# A nanobody on the helices of ribonuclease VapC

The surface that this nanobody covered on the bacterial ribonuclease VapC was mostly helical, with a few loop residues joining in. It mixed three kinds of chemistry: nonpolar leucines, positively charged arginines and negatively charged carboxylates. All structures and changes in binding described here were computed, not measured.

The target sequence: MIAYVDSSVLLRKVLRQPGSLREWTAVGTGVASALAETECLRTLDRLRLRAGLSDQELARRRQTVFRLLESLEVVEVTAPVLARAAQPLPTELGTLDAIHLATALLWREHRGDDIVMATHDVSLARAARACGLTVVGASGA

The starting nanobody: QLQLVESGGGLVQAGGSMRLSCAASRNIDFAFYGWHRQAPGKQRELVAKIVVDIISYADSVKGRFTISRDNTKNTVYLQMNSLKVEDTAVYYCAAYDIYKDLSYWGQGTQVTVSS

Predicted starting complex, target first:
Amino acid sequence: MIAYVDSSVLLRKVLRQPGSLREWTAVGTGVASALAETECLRTLDRLRLRAGLSDQELARRRQTVFRLLESLEVVEVTAPVLARAAQPLPTELGTLDAIHLATALLWREHRGDDIVMATHDVSLARAARACGLTVVGASGA
Amino acid sequence: QLQLVESGGGLVQAGGSMRLSCAASRNIDFAFYGWHRQAPGKQRELVAKIVVDIISYADSVKGRFTISRDNTKNTVYLQMNSLKVEDTAVYYCAAYDIYKDLSYWGQGTQVTVSS
């Protein structure tokens, strides 16, 4: 399947959290925003600062972020993406999640292919469904 | 809305033991969990925290208190042994979502240690 993956999916893998995306091995083409790199690295920095992650462990987890992104089609945060994210949304969504949703919607429009939203974030999952996307990774949304 | 509910507080004699529980209403993927306390007239202080497998304690409780987590119940515990009068405080459960940069607090539970 073709799936858009947000930072919550990537971070569960990077941090070895329980409940990593089951459908990961079924993703033939993975799509992510360039925003995901920033979100993952900012999260690792907060973990270092507040939990005392060692330099070696930080380096290992940062390398995992880069390896995951190398396996994905990374879409830049362009002015059209930002403009689409600024449009009224069918459900409440924060700015970063709106950029993820806009990236997935514009990718679908540009390629003419269906794309699945892969996210563990309930708010993003709800908004993606309201826009007509199939969602994996978020129960109850 | 994420909610944290503490239980297990009360009155205990010095030298005794008590176990506090904190039940989260849902899982937080990337959370620090911690116990804080506030004694009368003092500032709130961190007592113990757990991040994945990384555990730390305040010096004043090392060797006496143990933090643990049950992921199947979304519950965090504080086992308090060898209690002292100085441990008397309101104990708060806290969660910090490092991905969302958001903090959540429980309502607190009173622990009173009598001599």

Each mutant was built on and compared with the parent, meaning the best design up to that point. Replacements were always in the binder, within its three binding loops, CDR1, CDR2 and CDR3. Residues are numbered sequentially along each chain, without an antibody numbering scheme.

## The target's arginines and the loops facing them

With D to N at position 29 and Y to P at position 99, predicted binding was far worse than the parent's. In CDR1, D29 had formed a salt bridge with target R12. In CDR3, Y99 had nestled against target S7, L11 and E39, hydrogen bonding to E39 and, through its backbone, to target R46. The mutant could not be placed reliably. Asparagine removes a charge and proline constrains the backbone, so either could have been responsible.

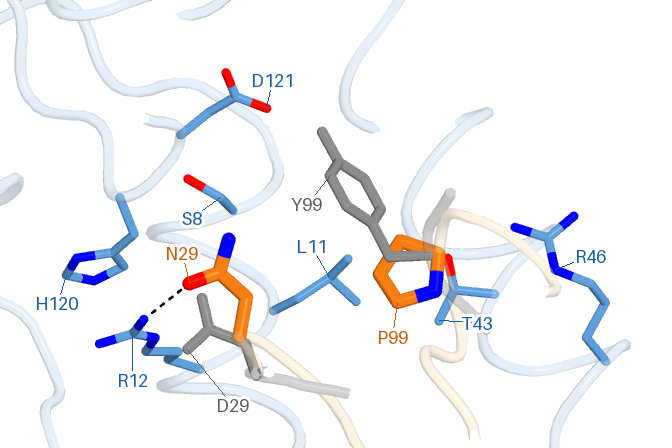
Y to P at position 99 and D to N at position 29 near target L11, R12 and R46, with old side chains gray, new ones orange and target residues blue. Each close-up shows one of several predicted models, with close polar atoms joined by dashes; the text goes by what most predictions agree on, which may be fewer bonds.

The mutant with D to F at position 29 and I to K at position 98 was expected to bind far more weakly than the parent. Binder I98 had rested on target T43 and L47 while its backbone bonded to R46. No dependable pose emerged, but a charge on that largely nonpolar patch could have been costly, as could giving up the acid opposite target R12.

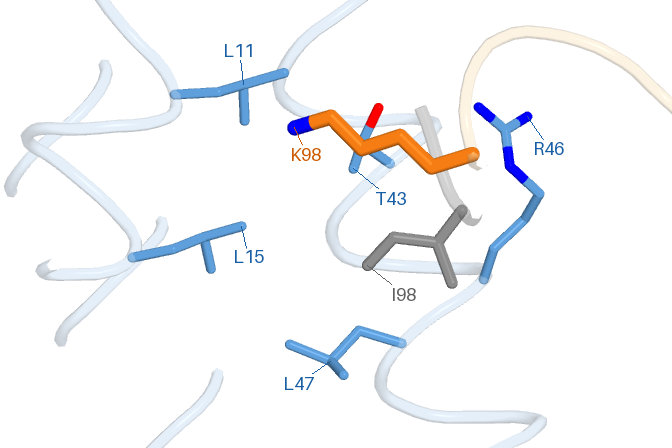
I to K at position 98, with the mutant laid onto the parent's pose, near target T43, R46 and L47.

Changing F to K at position 32 and D to W at position 101 badly hurt modelled binding. Binder F32 had leaned on target L47 and R50, and binder D101 had touched R46 and formed a salt bridge with R50. The new arrangement was uncertain, though adding a positive charge and removing a negative one near these arginines plausibly caused repulsion.

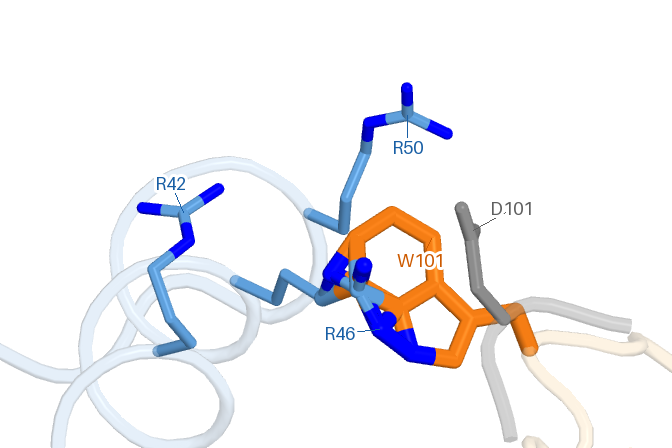
D to W at position 101, with target R42, R46 and R50.

What F to W at both positions 30 and 32 produced was weaker predicted binding. Binder F30 had sat among target S8, L11, R12, L15 and Q17. Tryptophan is also aromatic, but its larger ring system may have fitted poorly at one or both sites. There was no trustworthy pose to check this against.

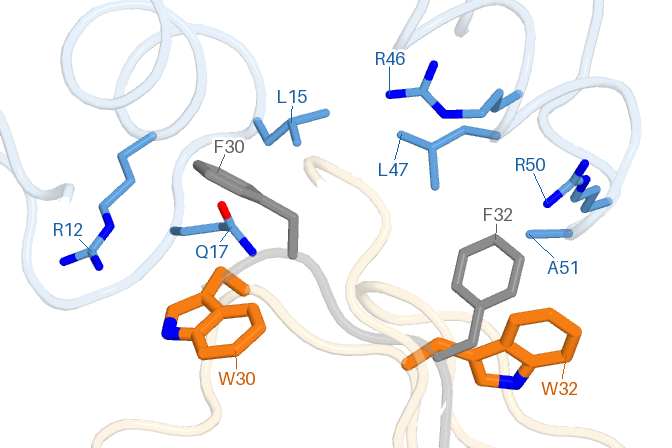
F to W at positions 30 and 32, with target R12, L15, Q17, L47 and R50.

After Y to W at position 96 and D to S at position 101, computed binding was on par with that of the parent, which stayed in place. Binder Y96 had lain against target R50 and hydrogen bonded to it, whereas tryptophan lost the bond but spanned both R46 and R50. Serine gave up the R50 salt bridge and only grazed R46. Either the broader ring compensated, or those polar links mattered little.

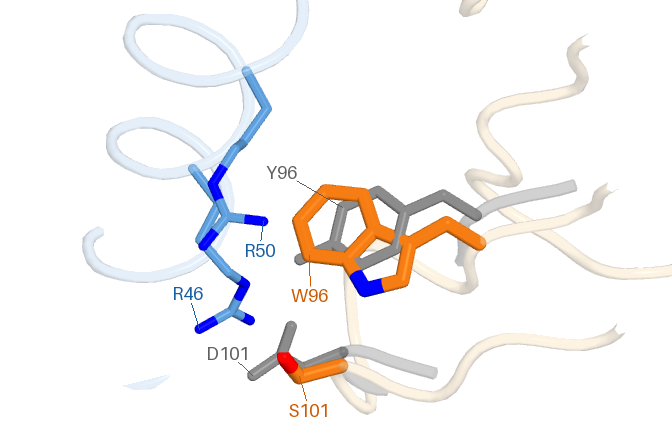
Y to W at position 96 and D to S at position 101, with target R46 and R50.

A mutant combining D to L at position 29, F to H at position 32 and Y to D at position 99 was predicted to bind less well than the parent. Its contacts were unresolved. Leucine could not keep the salt bridge to target R12, histidine offered target L47 a more polar ring, and aspartate may have been repelled by target E39.

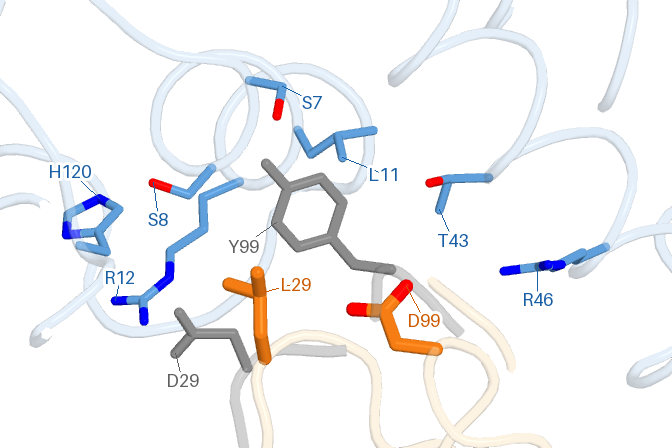
Y to D at position 99 and D to L at position 29, with target S7, L11, R12 and R46.

Replacements of D to E at position 29 and D to Y at position 101 hurt predicted binding and left the pose in doubt. Glutamate kept the charge that had paired with target R12, but on a longer arm. Tyrosine put a bulky neutral ring where an acid had met target R50. Which mattered more was unclear.

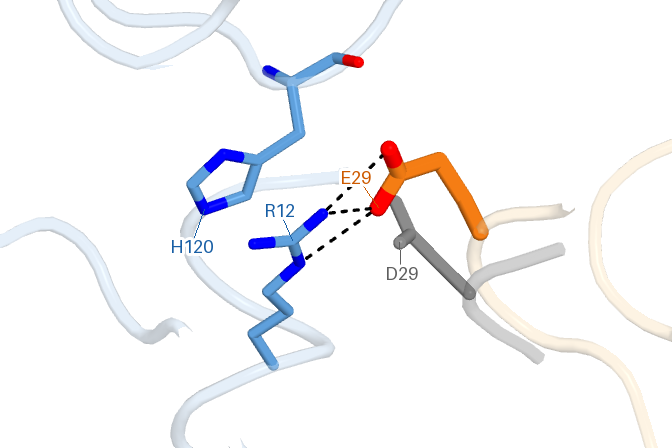
D to E at position 29, with target R12 and H120.

## CDR3 and the surface around target E39

Together, Y to F at position 99 and D to S at position 101 produced weaker modelled binding. Phenylalanine lacks the hydroxyl that let tyrosine bond to target E39, and the mutant had no well-defined pose. The serine had been tolerated alongside binder W96, which cast suspicion on the phenylalanine without isolating it.

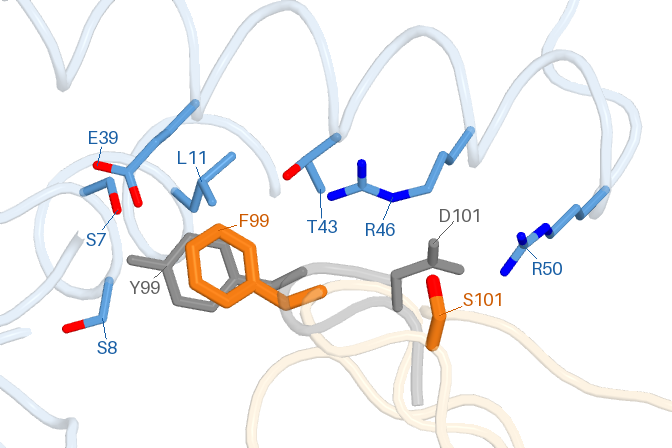
Y to F at position 99 and D to S at position 101, with target L11, E39, R46 and R50.

With Y to R at position 99 and D to S at position 101, predicted binding roughly matched the parent's, and the parent was kept. Arginine lay along target S7, S8 and L11, hydrogen bonded to S7, formed salt bridges with E39 and D121, and preserved the backbone bond to R46. The serine rested against target R46. This mutant differed from the previous one only at position 99, so arginine outperformed phenylalanine in this background, probably by engaging the nearby acids.

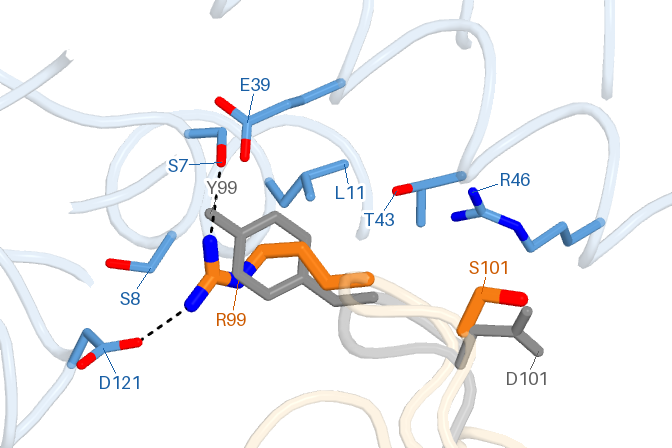
Y to R at position 99 and D to S at position 101, with target S7, E39, R46 and D121.

The mutant carrying I to W at position 54, Y to E at position 96 and I to Q at position 98 was expected to bind more weakly than the parent. In CDR2, I54 had only brushed target A51, while binder Y96 and I98 had covered target R50, T43 and L47. No reliable structure was obtained, but trading that packing for flexible polar side chains was one possible cause.

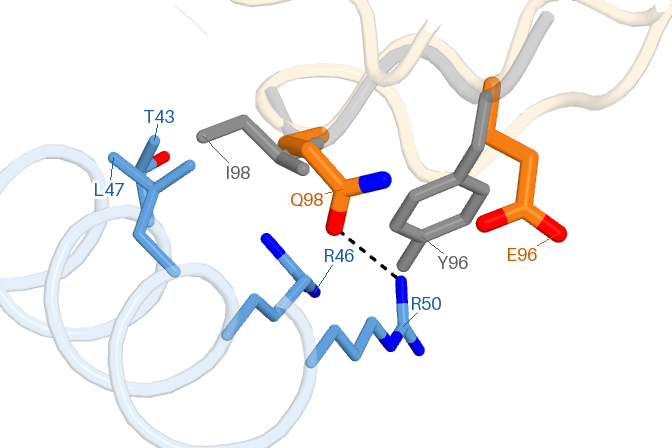
I to Q at position 98 and Y to E at position 96, with target T43, R46, L47 and R50.

Changing D to T at position 29 and Y to F at position 99 hurt computed binding. Threonine had no charge to offer target R12, and phenylalanine again had no hydroxyl for target E39. The placement was uncertain, and the two effects could not be separated.

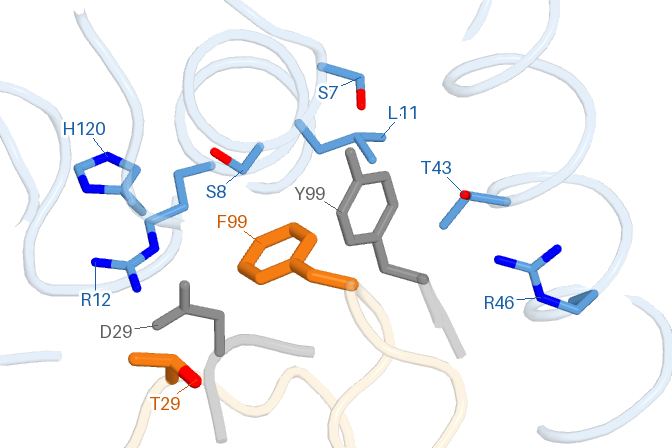
Y to F at position 99 and D to T at position 29, with target S7, L11, R12 and R46.

The combination of Y to L at position 96, Y to A at position 99 and D to G at position 101 yielded weaker predicted binding. The old side chains had reached target S7, L11, E39, R46 and R50, and every replacement was smaller. Lost packing or a floppier CDR3 could explain the result, although no convincing pose confirmed either.

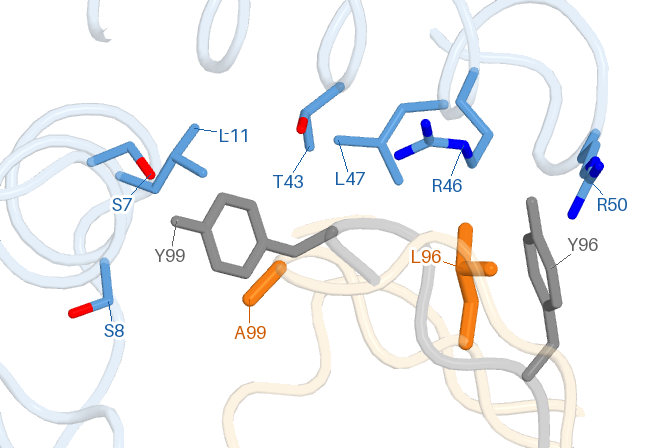
Y to A at position 99 and Y to L at position 96, with target S7, L11, R46 and R50.

## The patch around target L47

After V to L at position 52 and I to L at position 98, predicted binding was better than the parent's, and this mutant became the new parent. In CDR2, valine had hardly reached target Q17, while the longer leucine settled against both Q17 and L47. At position 98, leucine kept the contacts with target T43 and L47 and the backbone bond to R46, and added packing against R46. A closer nonpolar fit was the likely benefit, though neither replacement was tested alone.

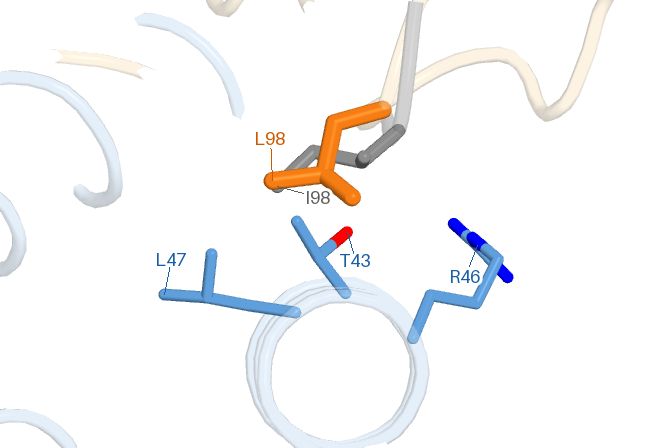
I to L at position 98, with target T43, R46 and L47.

The mutant with L to Y at position 98 and D to Y at position 101 was expected to bind less tightly than this new parent. Binder Y98 reached target L15 and hydrogen bonded to Q17, but lost both the packing and the backbone bond to R46. Binder Y101 simply touched R46, as the aspartate had. Elsewhere, binder F30 parted from target L15 and binder L52 from target L47, suggesting that the ring at 98 crowded its neighbors.

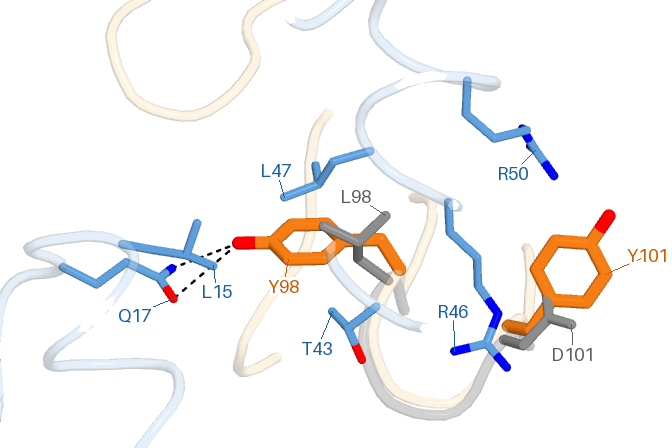
L to Y at position 98 and D to Y at position 101, with target L15, Q17, R46 and L47.

Replacements of L to E at position 98 and K to R at position 100 hurt modelled binding. Glutamate kept the backbone bond to target R46 but stopped packing against it, reaching L15 and hydrogen bonding to Q17. Arginine paired with target D121, as lysine had. The pose shifted: binder D29 picked up target Q17 and P18, and binder A31 met target L47, but binder F30 lost target L11, R12 and L15. The new contacts apparently did not make up for dislodging that ring.

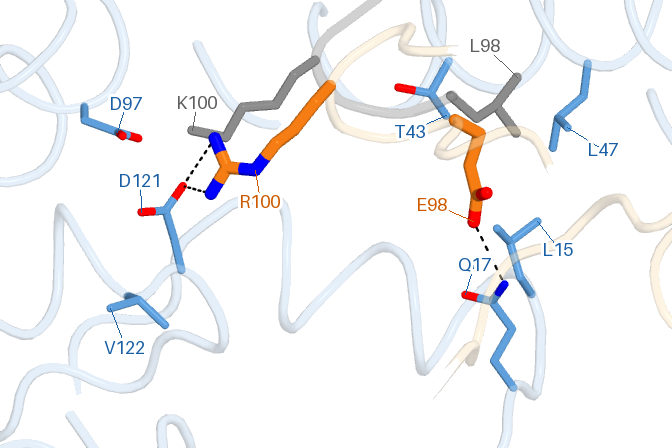
L to E at position 98 and K to R at position 100, with target L15, Q17, L47 and D121.

What F to W at position 30 and L to V at position 98 produced was weaker computed binding. Phenylalanine had contacted target L11, R12, L15 and Q17, of which tryptophan retained only R12. The shorter valine held on to target T43, L47 and the backbone bond, but no longer packed against R46. Both losses may have contributed.

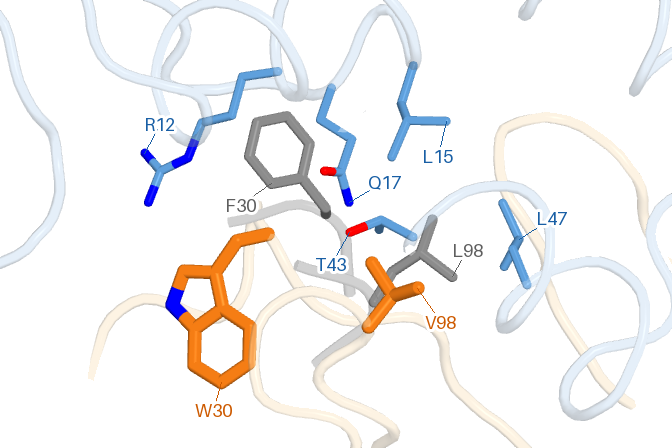
F to W at position 30 and L to V at position 98, with the parent laid onto the new pose, near target R12, L15, T43 and L47.

## Target R50 and the acidic residues

With F to Y at position 32 and K to R at position 100, predicted binding was far better than the parent's, and both replacements were carried forward. In this parent, F32 had no consistent target contact, whereas tyrosine lay against target R50. Lysine had paired only with target D121, while arginine bridged D97 and D121, a job that suits its broad charged head. Meanwhile, binder Y96 gained contact with target R46 and binder L98 lost target T43. The same arginine had appeared in a poorer mutant beside binder E98, so any benefit from it may have depended on its neighbors.

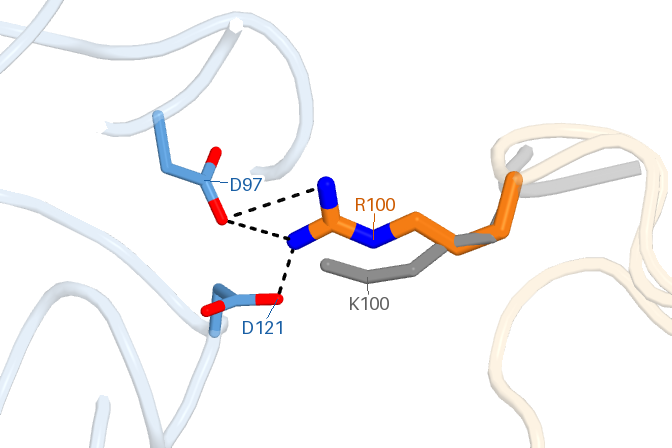
K to R at position 100, with target D97 and D121.

The mutant with Y to E at position 32, V to I at position 51 and Y to L at position 99 was expected to bind more strongly than the parent, and took its place. Glutamate turned packing against target R50 into a salt bridge. Valine had touched only target A51, while isoleucine also reached L47 and R50. Leucine gave up target S7 and the hydrogen bond to E39, yet kept the packing with L11 and E39 and the backbone bond to R46. The E39 hydrogen bond thus appeared dispensable here, although no single replacement could be credited with the gain.

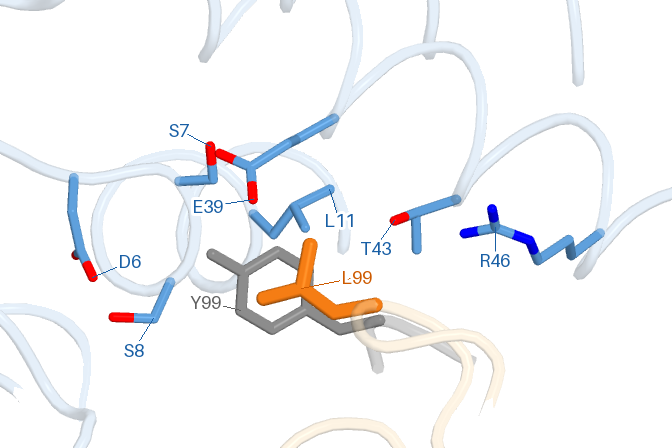
Y to L at position 99, with target S7, L11, E39 and R46.

## The whole interface

That mutant was the best of the series, with far better predicted binding than the starting nanobody. It differed from the start by carrying E32, I51, L52, L98, L99 and R100.

Its sequence: QLQLVESGGGLVQAGGSMRLSCAASRNIDFAEYGWHRQAPGKQRELVAKIILDIISYADSVKGRFTISRDNTKNTVYLQMNSLKVEDTAVYYCAAYDLLRDLSYWGQGTQVTVSS

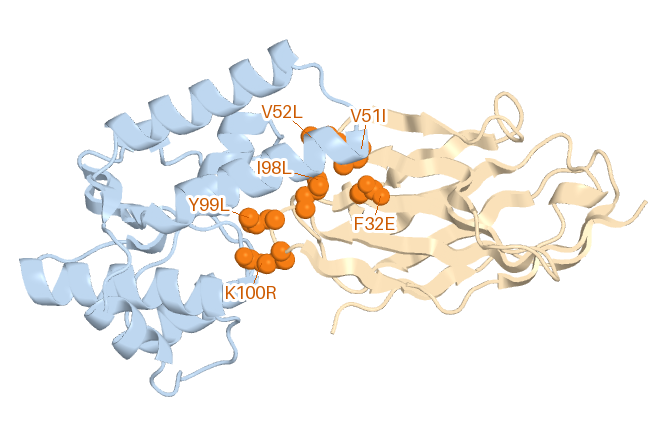
The whole final complex, with the target pale blue, the binder pale orange and side chains that differ from the start as orange spheres.

The predictions favored a binder that met the target's charges with opposite ones: D29 facing target R12, E32 facing target R50, and R100 spanning target D97 and D121. For packing, they favored phenylalanine at position 30 against target L11, R12 and L15, and medium-sized aliphatic side chains at positions 51, 52 and 98 around target L47. Position 96 accepted tyrosine or tryptophan against target R50. Position 99 accommodated tyrosine, arginine or leucine in different backgrounds, each touching target L11 and E39. Every mutant that matched or beat its parent kept the backbone bonds from positions 98 and 99 to target R46, whereas the salt bridge from position 101 appeared optional.

Because replacements always came in groups, the warnings are less certain for any one residue. The predictions disfavored designs that gave up D29, put tryptophan at 30 or lysine at 32, placed a polar, charged or aromatic side chain at 98, used proline, aspartate, alanine or phenylalanine at 99, or added a bulky ring at 101. On this surface, they preferred matched charges and snug aliphatic packing to larger rings.